# An antibody Fv against an EthD domain-containing protein

## The starting interface

The starting design is an antibody Fv modelled across a mostly helical face of an EthD domain-containing protein from Nocardiaceae. Every structure and every verdict on binding here comes from computation, not measurement.

Target: MITLTMLLTKRDDLTDEEFRRYYEERHVPLVARLVKARPVSYVRHHRLDNDLARRLATGRGDTVDKETTAITHITFATRTDAEHLIEAMLEPSVREALAADEGRFIAEGGIRWLTTGDPDDDSPS

Starting design: VH: EVQLVESGGGLVQPGGSLRLSCATSGFTFSRYIMSWVRQAPGKGLVWIGEVSPGGSKTNYTPSLKDQFTISRDNAKNTLYLQMNSLRAEDTAVYYCTREMIYGSDDPDSTTSYWGQGTLVTVSS VL: DIQMTQSPSSLSASVGDRVTITCRASQDIYDYLNWYQQKPGKAPKLLIYYADELASGVPSRFSGSGSGTDFTFTISSLQPEDIATYYCQQDLYLPYTFGQGTKLEIK

Here is the predicted structure of the unmutated complex.
């Protein structure tokens, strides 16, 4: 399987709860209806307001990520399915609508992308 | 108390330019997407465009993009509309607007606000 | 551009009447539909957002419904202060577009 991962940074002036409500109640339904591709899973992980990561990081001499508000995983069975989603998201009217909606809760430049998965699944068909 | 006050309207000749200002107070200006909307006398509302809270992203009605420029100065809590190459069809009341924030517990964030507008008249 | 068509263009109703205004989008805008009230000589005021959510400070006699392309705005019991022009607006696809307006008068 191949996973597209988004690291999301909220707008500075939103609370984590305001970000989460918009994302889950407005943006996720929009993506589900607007983007024609169908992934295996579409999962959001929202950061928590607790001290667990800070206690561990402090004890190890590591740092805590303070930028990322949420992590989103979109998982596909095949590379071809991931390519179809990319094409669907880049359709001009879709791209423009998604970017405008993202601007309502995500910081300017606040989306960072990476892919993960088994390298054996990342072969061009 | 949220206030949006437009200024800079007036009479201008065809081909002329104007810069409109929207002075804001009573809220944290840098939190909000800001927009311009116009209304010709006796006509409906036409969205002109918007600017992101940080000022780095703008969107326009395509037919107006080459004529109008939206900017903001967060240090002065002021939104601007630069209008160039004005024509008679640009005669309208110009409103500045503040977009709402969804899901906020603050009542002032969960509605939009509009100024009273400033009239621009393009006539020889 | 998304065309927003309101019906009717104007209407008259009596105090206490139920008033209904419809708005149709030229393509699917999901729930990205707002309703504005503009009283004579005043700026527009947001009443309803996201098809059916009441803006802060708006009386509960105002409501919205619909999704996709067909939307309805309702005043459950018309009051004298509701004389206005009402506009729908889509805010999904750029440029955002308004309906042509519905002028509401009291008989």
């Amino acid at each position: 399987m191949i996973t597209l991962t988004m690291l999301l940074t909220k707008r500075d002036d939103l609370t984590d709860e305001e970000f989460r409500r918009y994302y889950e109640e407005r943006h996720v339904p929009l993506v589900a209806r607007l983007v024609k591709a169908r992934p295996v899973s579409y999962v959001r992980h929202h950061r928590l307001d607790n001290d667990l990561a800070r206690r561990l990081a402090t004890g190890r001499g590591d740092t805590v990520d303070k930028e990322t508000t949420a992590i989103t995983h979109i998982t596909f069975a095949t590379r071809t399915d991931a390519e179809h989603l990319i094409e669907a998201m880049l359709e001009p009217s879709v791209r423009e609508a998604l970017a405008a909606d993202e601007g309502r809760f995500i910081a300017e430049g606040g989306i960072r992308w990476l892919t993960t998965g088994d390298p054996d699944d990342d072969s061009p068909s | 108390e949220v206030q949006l006050v437009e200024s800079g309207g007036g009479l201008v000749q065809p081909g002329g330019s104007l810069r409109l200002s929207c002075a804001t107070s009573g809220f944290t200006f840098s939190r909000y997407i800001m927009s311009w909307v116009r209304q010709a006398p006796g006509k409906g509302l036409v969205w002109i465009g918007e600017v992101s809270p940080g000022g780095s992203k703008t969107n326009y009605t395509p037919s107006l993009k080459d004529q109008f420029t939206i900017s903001r100065d967060n240090a002065k809590n002021t939104l601007y509309l630069q209008m160039n190459s004005l024509r008679a069809e640009d005669t309208a009341v110009y409103y500045c607007t503040r977009e709402m924030i969804y899901g906020s517990d603050d009542p002032d964030s969960t509605t939009s606000y509009w100024g009273q507008g400033t009239l621009v008249t393009v006539s020889s | 551009d998304i065309q927003m068509t309101q019906s009717p263009s104007s209407l008259s109703a009596s105090v206490g009447d139920r008033v209904t205004i419809t708005c149709r989008a030229s393509q699917d805008i999901y729930d990205y539909l707002n309703w504005y009230q503009q009283k004579p000589g005043k700026a527009p005021k947001l009443l309803i957002y996201y098809a059916d959510e009441l803006a802060s400070g708006v009386p509960s006699r105002f409501s919205g419904s619909g999704s996709g392309t067909d939307f309805t705005f309702t005043i459950s019991s018309l009051q004298p202060e509701d004389i206005a022009t009402y506009y729908c607006q889509q805010d999904l696809y750029l440029p955002y577009t308004f309906g042509q307006g519905t002028k509401l008068e009291i008989k």

Numbering is sequential along each chain. Binder residues are marked VH or VL, and unmarked residues belong to the target. VH reaches R11, D13 and E108 in the target's loops and lays CDR-H3 against R21 and Y22. VL covers L30, L34 and A97 and forms salt bridges with R26 and R33. Each mutant is compared with its parent, the best design so far.

## The CDR3 loops

The first mutant, VH S104->Y, replaces a serine that only grazes E18 and R21. The binder is predicted to hold the target far less firmly, and the substitution is dropped. No reliable pose emerges, perhaps because the ring is too bulky for this spot.

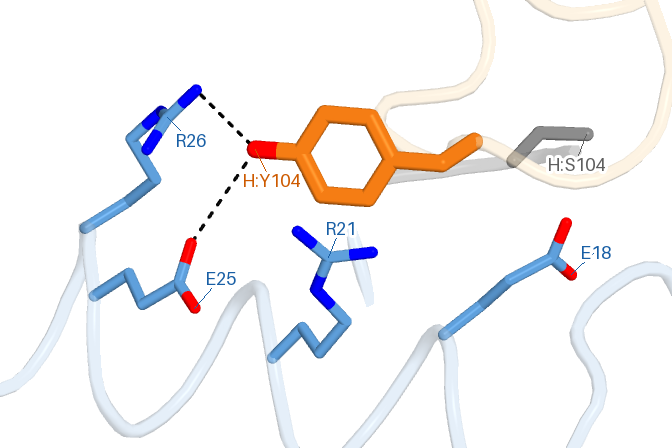
VH S104->Y near E18, R21, E25 and R26, with the old side chain gray, the new one orange and target residues blue. Throughout, dashed lines are the polar contacts of just the one model drawn; the text counts only contacts that most of the models share.

VL L94->P alters a leucine resting on E96. This mutant shows improved predicted binding and becomes the parent. Proline touches both E96 and A100, and its compact ring may fit the helix while stiffening CDR-L3. Elsewhere, VH P53 gains contact with R11, while VL Y93 leaves L34 and VH E99 loses its salt bridge to R104.

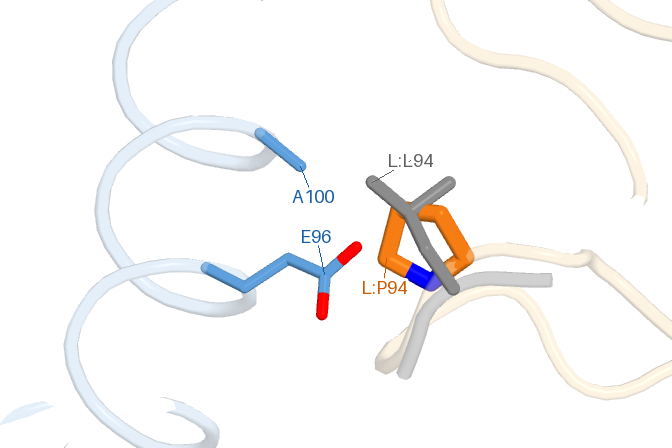
VL L94->P beside E96 and A100.

## CDR-H2 and the VL surface

VH K57->P + VL D28->N replaces a lysine hydrogen-bonded to the backbone of A99 and an aspartate paired with R33. The model suggests that this greatly hinders recognition, and the parent stays. No dependable pose is found. Proline cannot donate the bond and asparagine lacks the charge, so either could be responsible.

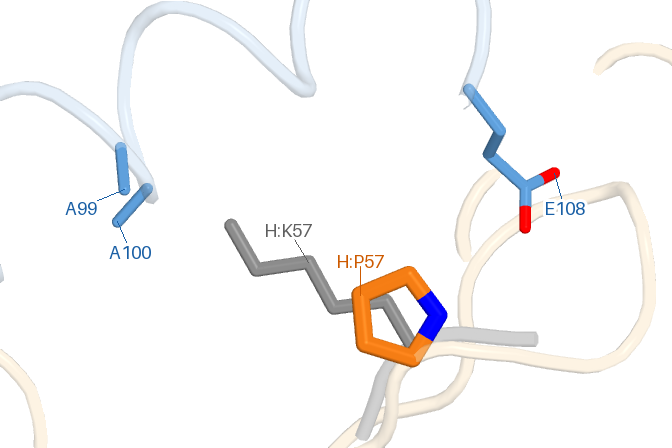
VH K57->P, overlaid on the parent's pose, near A99, A100 and E108.

Next comes VH S56->Y + VL D31->W + VL Y32->L. The serine hydrogen-bonds to E108 and the aspartate pairs with R26, while the tyrosine lies on L30 and bonds to D101 and the R26 backbone. The mutant is expected to underperform the parent and is discarded. VH Y56 now packs against E108, VL W31 against P29 and L30, and VL L32 against L30. This packing apparently fails to repay the lost polar bonds.

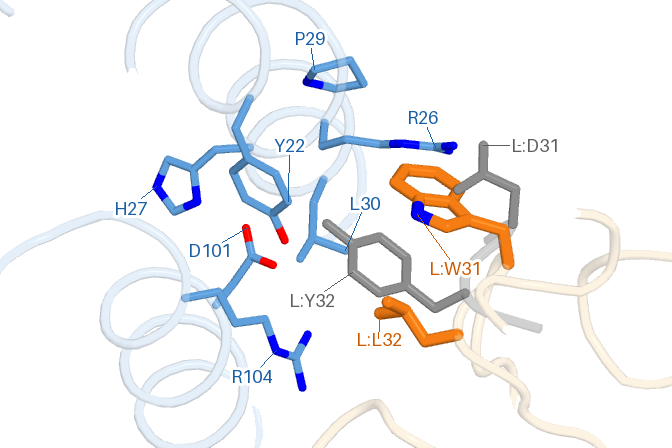
VL D31->W + VL Y32->L among R26, P29, L30 and D101.

VH K57->E + VL L92->F + VL Y96->F changes the lysine bonded to A99, a leucine lying on L30 and A97, and a tyrosine bonded to R104. Predicted affinity moves sharply downward, and none is kept. The model cannot place this mutant with confidence. Charge reversal, added bulk and the missing hydroxyl are all plausible causes.

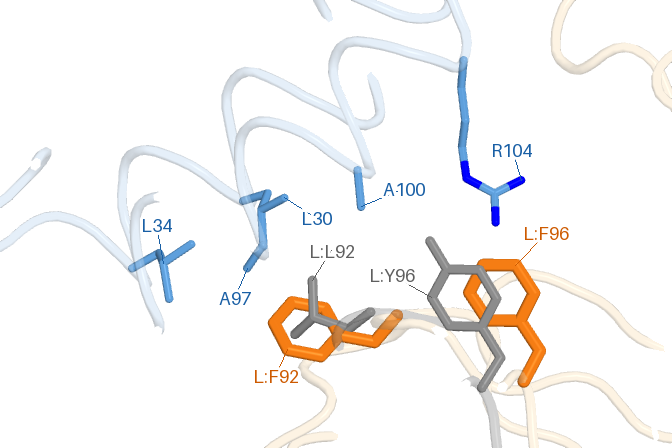
VL L92->F + VL Y96->F near L30, A97 and R104.

VH S52->R replaces a serine that touches and hydrogen-bonds to E108. The computed effect on binding is negative, so serine stays. Arginine lies against G103 and E108 without forming a salt bridge. Although VH K57 gains a bond to E108 and VH E99 pairs with R104 again, the site seems ill suited to so long a side chain.

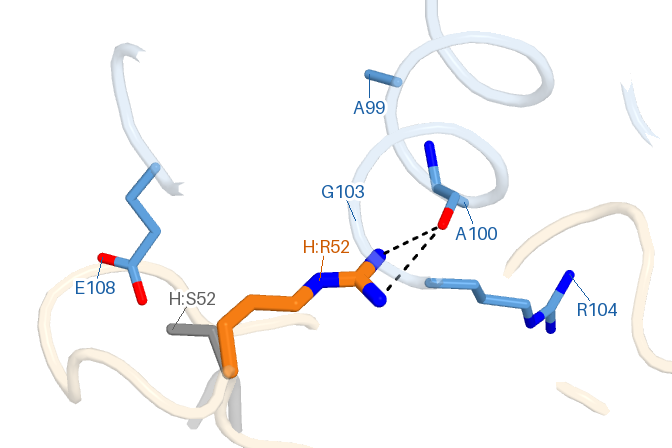
VH S52->R near G103, R104 and E108.

## CDR-H3 and the flanking loops

VH G103->R adds a side chain where glycine bonds to R21 through the backbone. The mutant is predicted to grip less firmly and is set aside. Arginine keeps that bond and pairs with E25, but sits close to R26, and VH S104 loses its packing on E18. Repulsion or lost glycine flexibility may outweigh the new salt bridge.

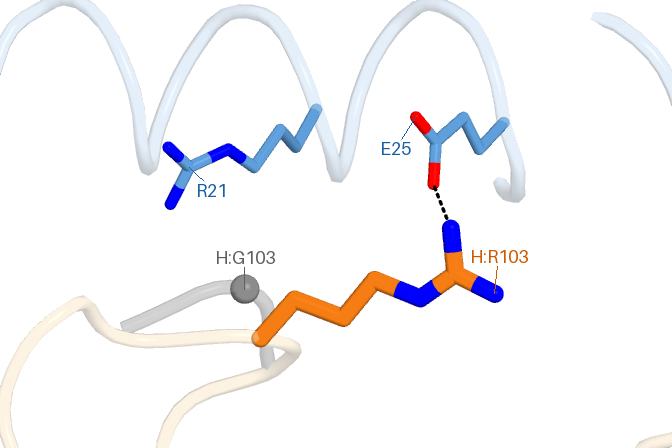
VH G103->R beside R21 and E25.

VH K57->Y + VL Y32->L revisits the lysine bonded to A99 and the tyrosine contacting R26, L30 and D101. This mutant shows greatly reduced binding in the model and is not kept. It has no convincing pose. Lost hydrogen bonds on both chains could explain this, but the two effects cannot be separated.

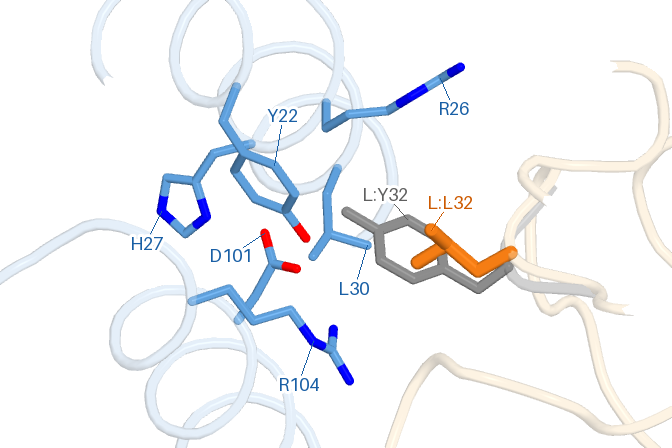
VL Y32->L, overlaid on the parent's pose, near R26, L30 and D101.

VH Y102->P + VH G103->E changes that glycine again, along with a tyrosine that spans R21, Y22, E25 and R26 and hydrogen-bonds to E25. The model suggests much poorer recognition, and the parent stands. Proline touches only Y22. Glutamate keeps the backbone bond and pairs with R26 but approaches E25, mirroring the arginine's conflict. Lost aromatic packing and this mixed-charge patch may both contribute.

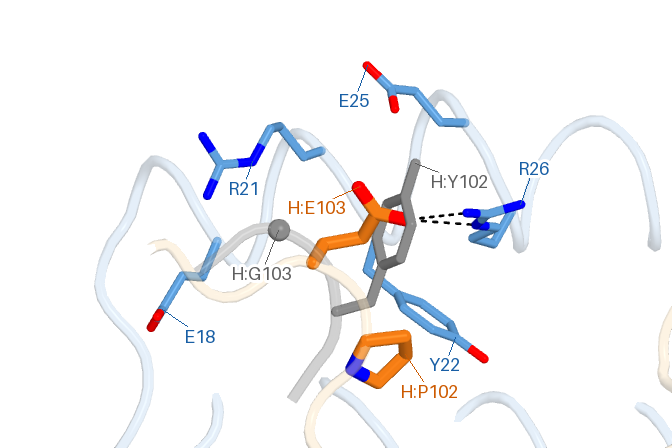
VH Y102->P + VH G103->E against R21, Y22, E25 and R26.

VH S104->N alters a serine that, in this parent, touches and hydrogen-bonds to E18. The mutant roughly matches the parent in predicted binding and is not adopted. Asparagine makes the same contacts, and VH E99 regains its bridge to R104. A small polar residue appears sufficient here.

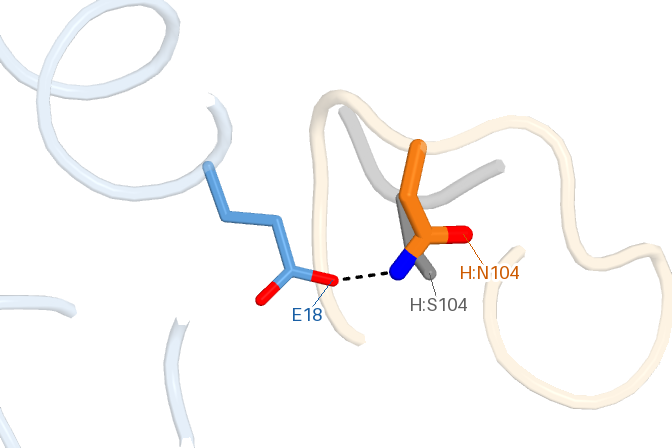
VH S104->N beside E18.

VH G54->Y + VH Y102->H + VL L92->K changes a glycine with a backbone bond to E108, the tyrosine spanning R21 to R26, and the leucine on L30 and A97. Computed affinity falls steeply, and the parent is retained. No trustworthy pose results. Crowding in CDR-H2, a smaller ring or a charge on a nonpolar patch could each be to blame.

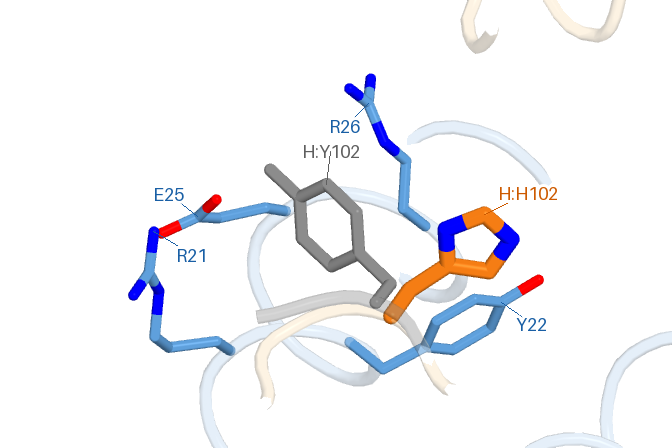
VH Y102->H, overlaid on the parent's pose, near R21, Y22, E25 and R26.

## Around E108, R104 and L30

VH S56->G + VH K57->M replaces the residues hydrogen-bonded to E108 and A99, respectively. The predicted effect is strongly negative, and both are discarded. Glycine scarcely reaches E108, methionine merely rests on it, and VL Y30 shifts from P29 to L34. Losing both polar anchors is the likely cost.

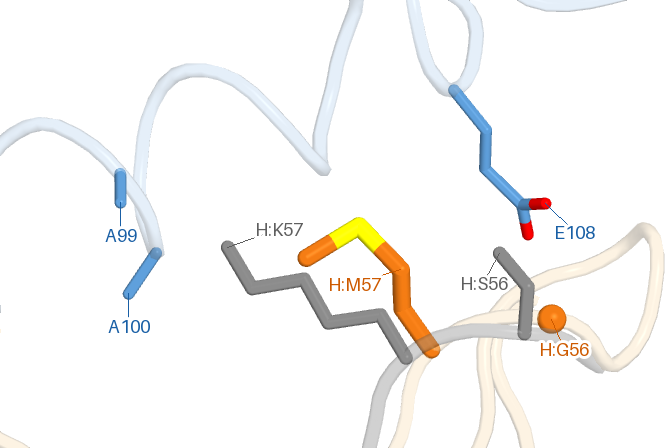
VH S56->G + VH K57->M near A99, A100 and E108.

VH E99->R + VL Y30->F changes a glutamate now only brushing R104 and a tyrosine lying over P29, L30 and R33. The binder is predicted to hold the target more firmly and becomes the parent. Phenylalanine preserves the packing, so the hydroxyl seems dispensable. However, arginine brings a like charge near R104, and VL E53 loses its bridge to R26. The contacts do not explain the gain.

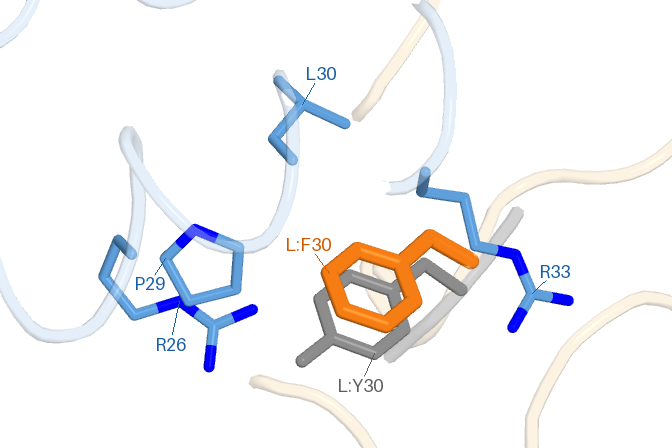
VL Y30->F near R26, P29, L30 and R33.

VH I33->F + VH S52->A + VH T110->Y replaces an isoleucine packed against R104 and two residues without steady target contact in this parent. The mutant shows improved predicted binding, and all are kept. Phenylalanine covers both G103 and R104, while alanine and tyrosine make no lasting contact. VH D105 now meets E18 despite their like charges, and VH P53, VH I101 and VH S104 lose packing. The broader ring may help, though it is never tested alone.

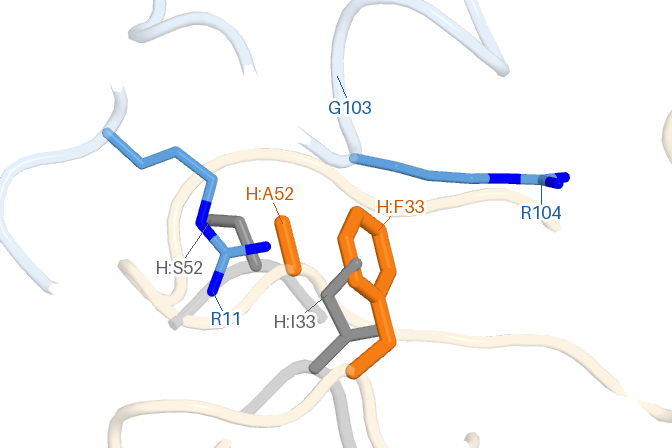
VH I33->F + VH S52->A near R11, G103 and R104.

## The resulting complex

The best design carries VH I33->F + VH S52->A + VH E99->R + VH T110->Y + VL Y30->F + VL L94->P. Its interface is modelled with confidence, and it is predicted to bind far better than the starting design.

Final design: VH: EVQLVESGGGLVQPGGSLRLSCATSGFTFSRYFMSWVRQAPGKGLVWIGEVAPGGSKTNYTPSLKDQFTISRDNAKNTLYLQMNSLRAEDTAVYYCTRRMIYGSDDPDSYTSYWGQGTLVTVSS VL: DIQMTQSPSSLSASVGDRVTITCRASQDIFDYLNWYQQKPGKAPKLLIYYADELASGVPSRFSGSGSGTDFTFTISSLQPEDIATYYCQQDLYPPYTFGQGTKLEIK

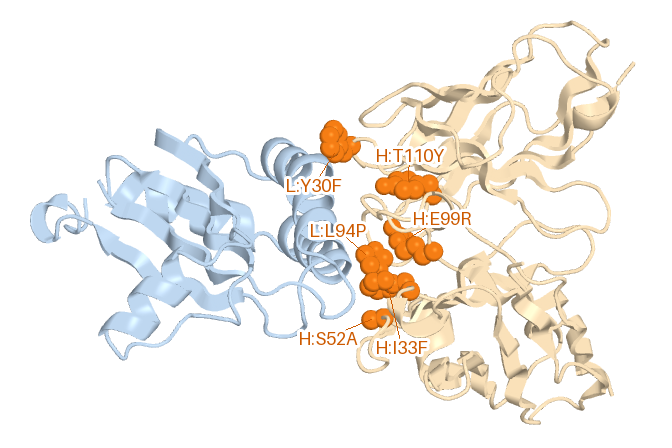
The whole final complex, with the target pale blue, the binder pale orange and changed side chains as orange spheres.

## What the target wants

The predictions favor aromatic and nonpolar packing on the helices: VH Y102 across Y22, E25 and R26, VH F33 over G103 and R104, and VL F30, VL Y32 and VL L92 around L30. Proline at VL 94, against E96 and A100, is the only gain traced to a single substitution.

Around this core, the favored design places aspartates at VH 105, VL 28 and VL 31, facing R21, R33 and R26. Hydroxyls at VH 56, VL 32 and VL 96 bond to E108, D101 and R104, and VH R31 engages R11, D13 and E18. VH K57 appears worth keeping, since every mutant replacing it fares far worse, although it is never changed alone and its A99 bond is absent from the final model.

The predictions favor small residues at VH 52, glycine at VH 103 and a small polar residue at VH 104. They argue against bulk at these sites, against either charge between E25 and R26, and against trading established polar bonds for packing alone.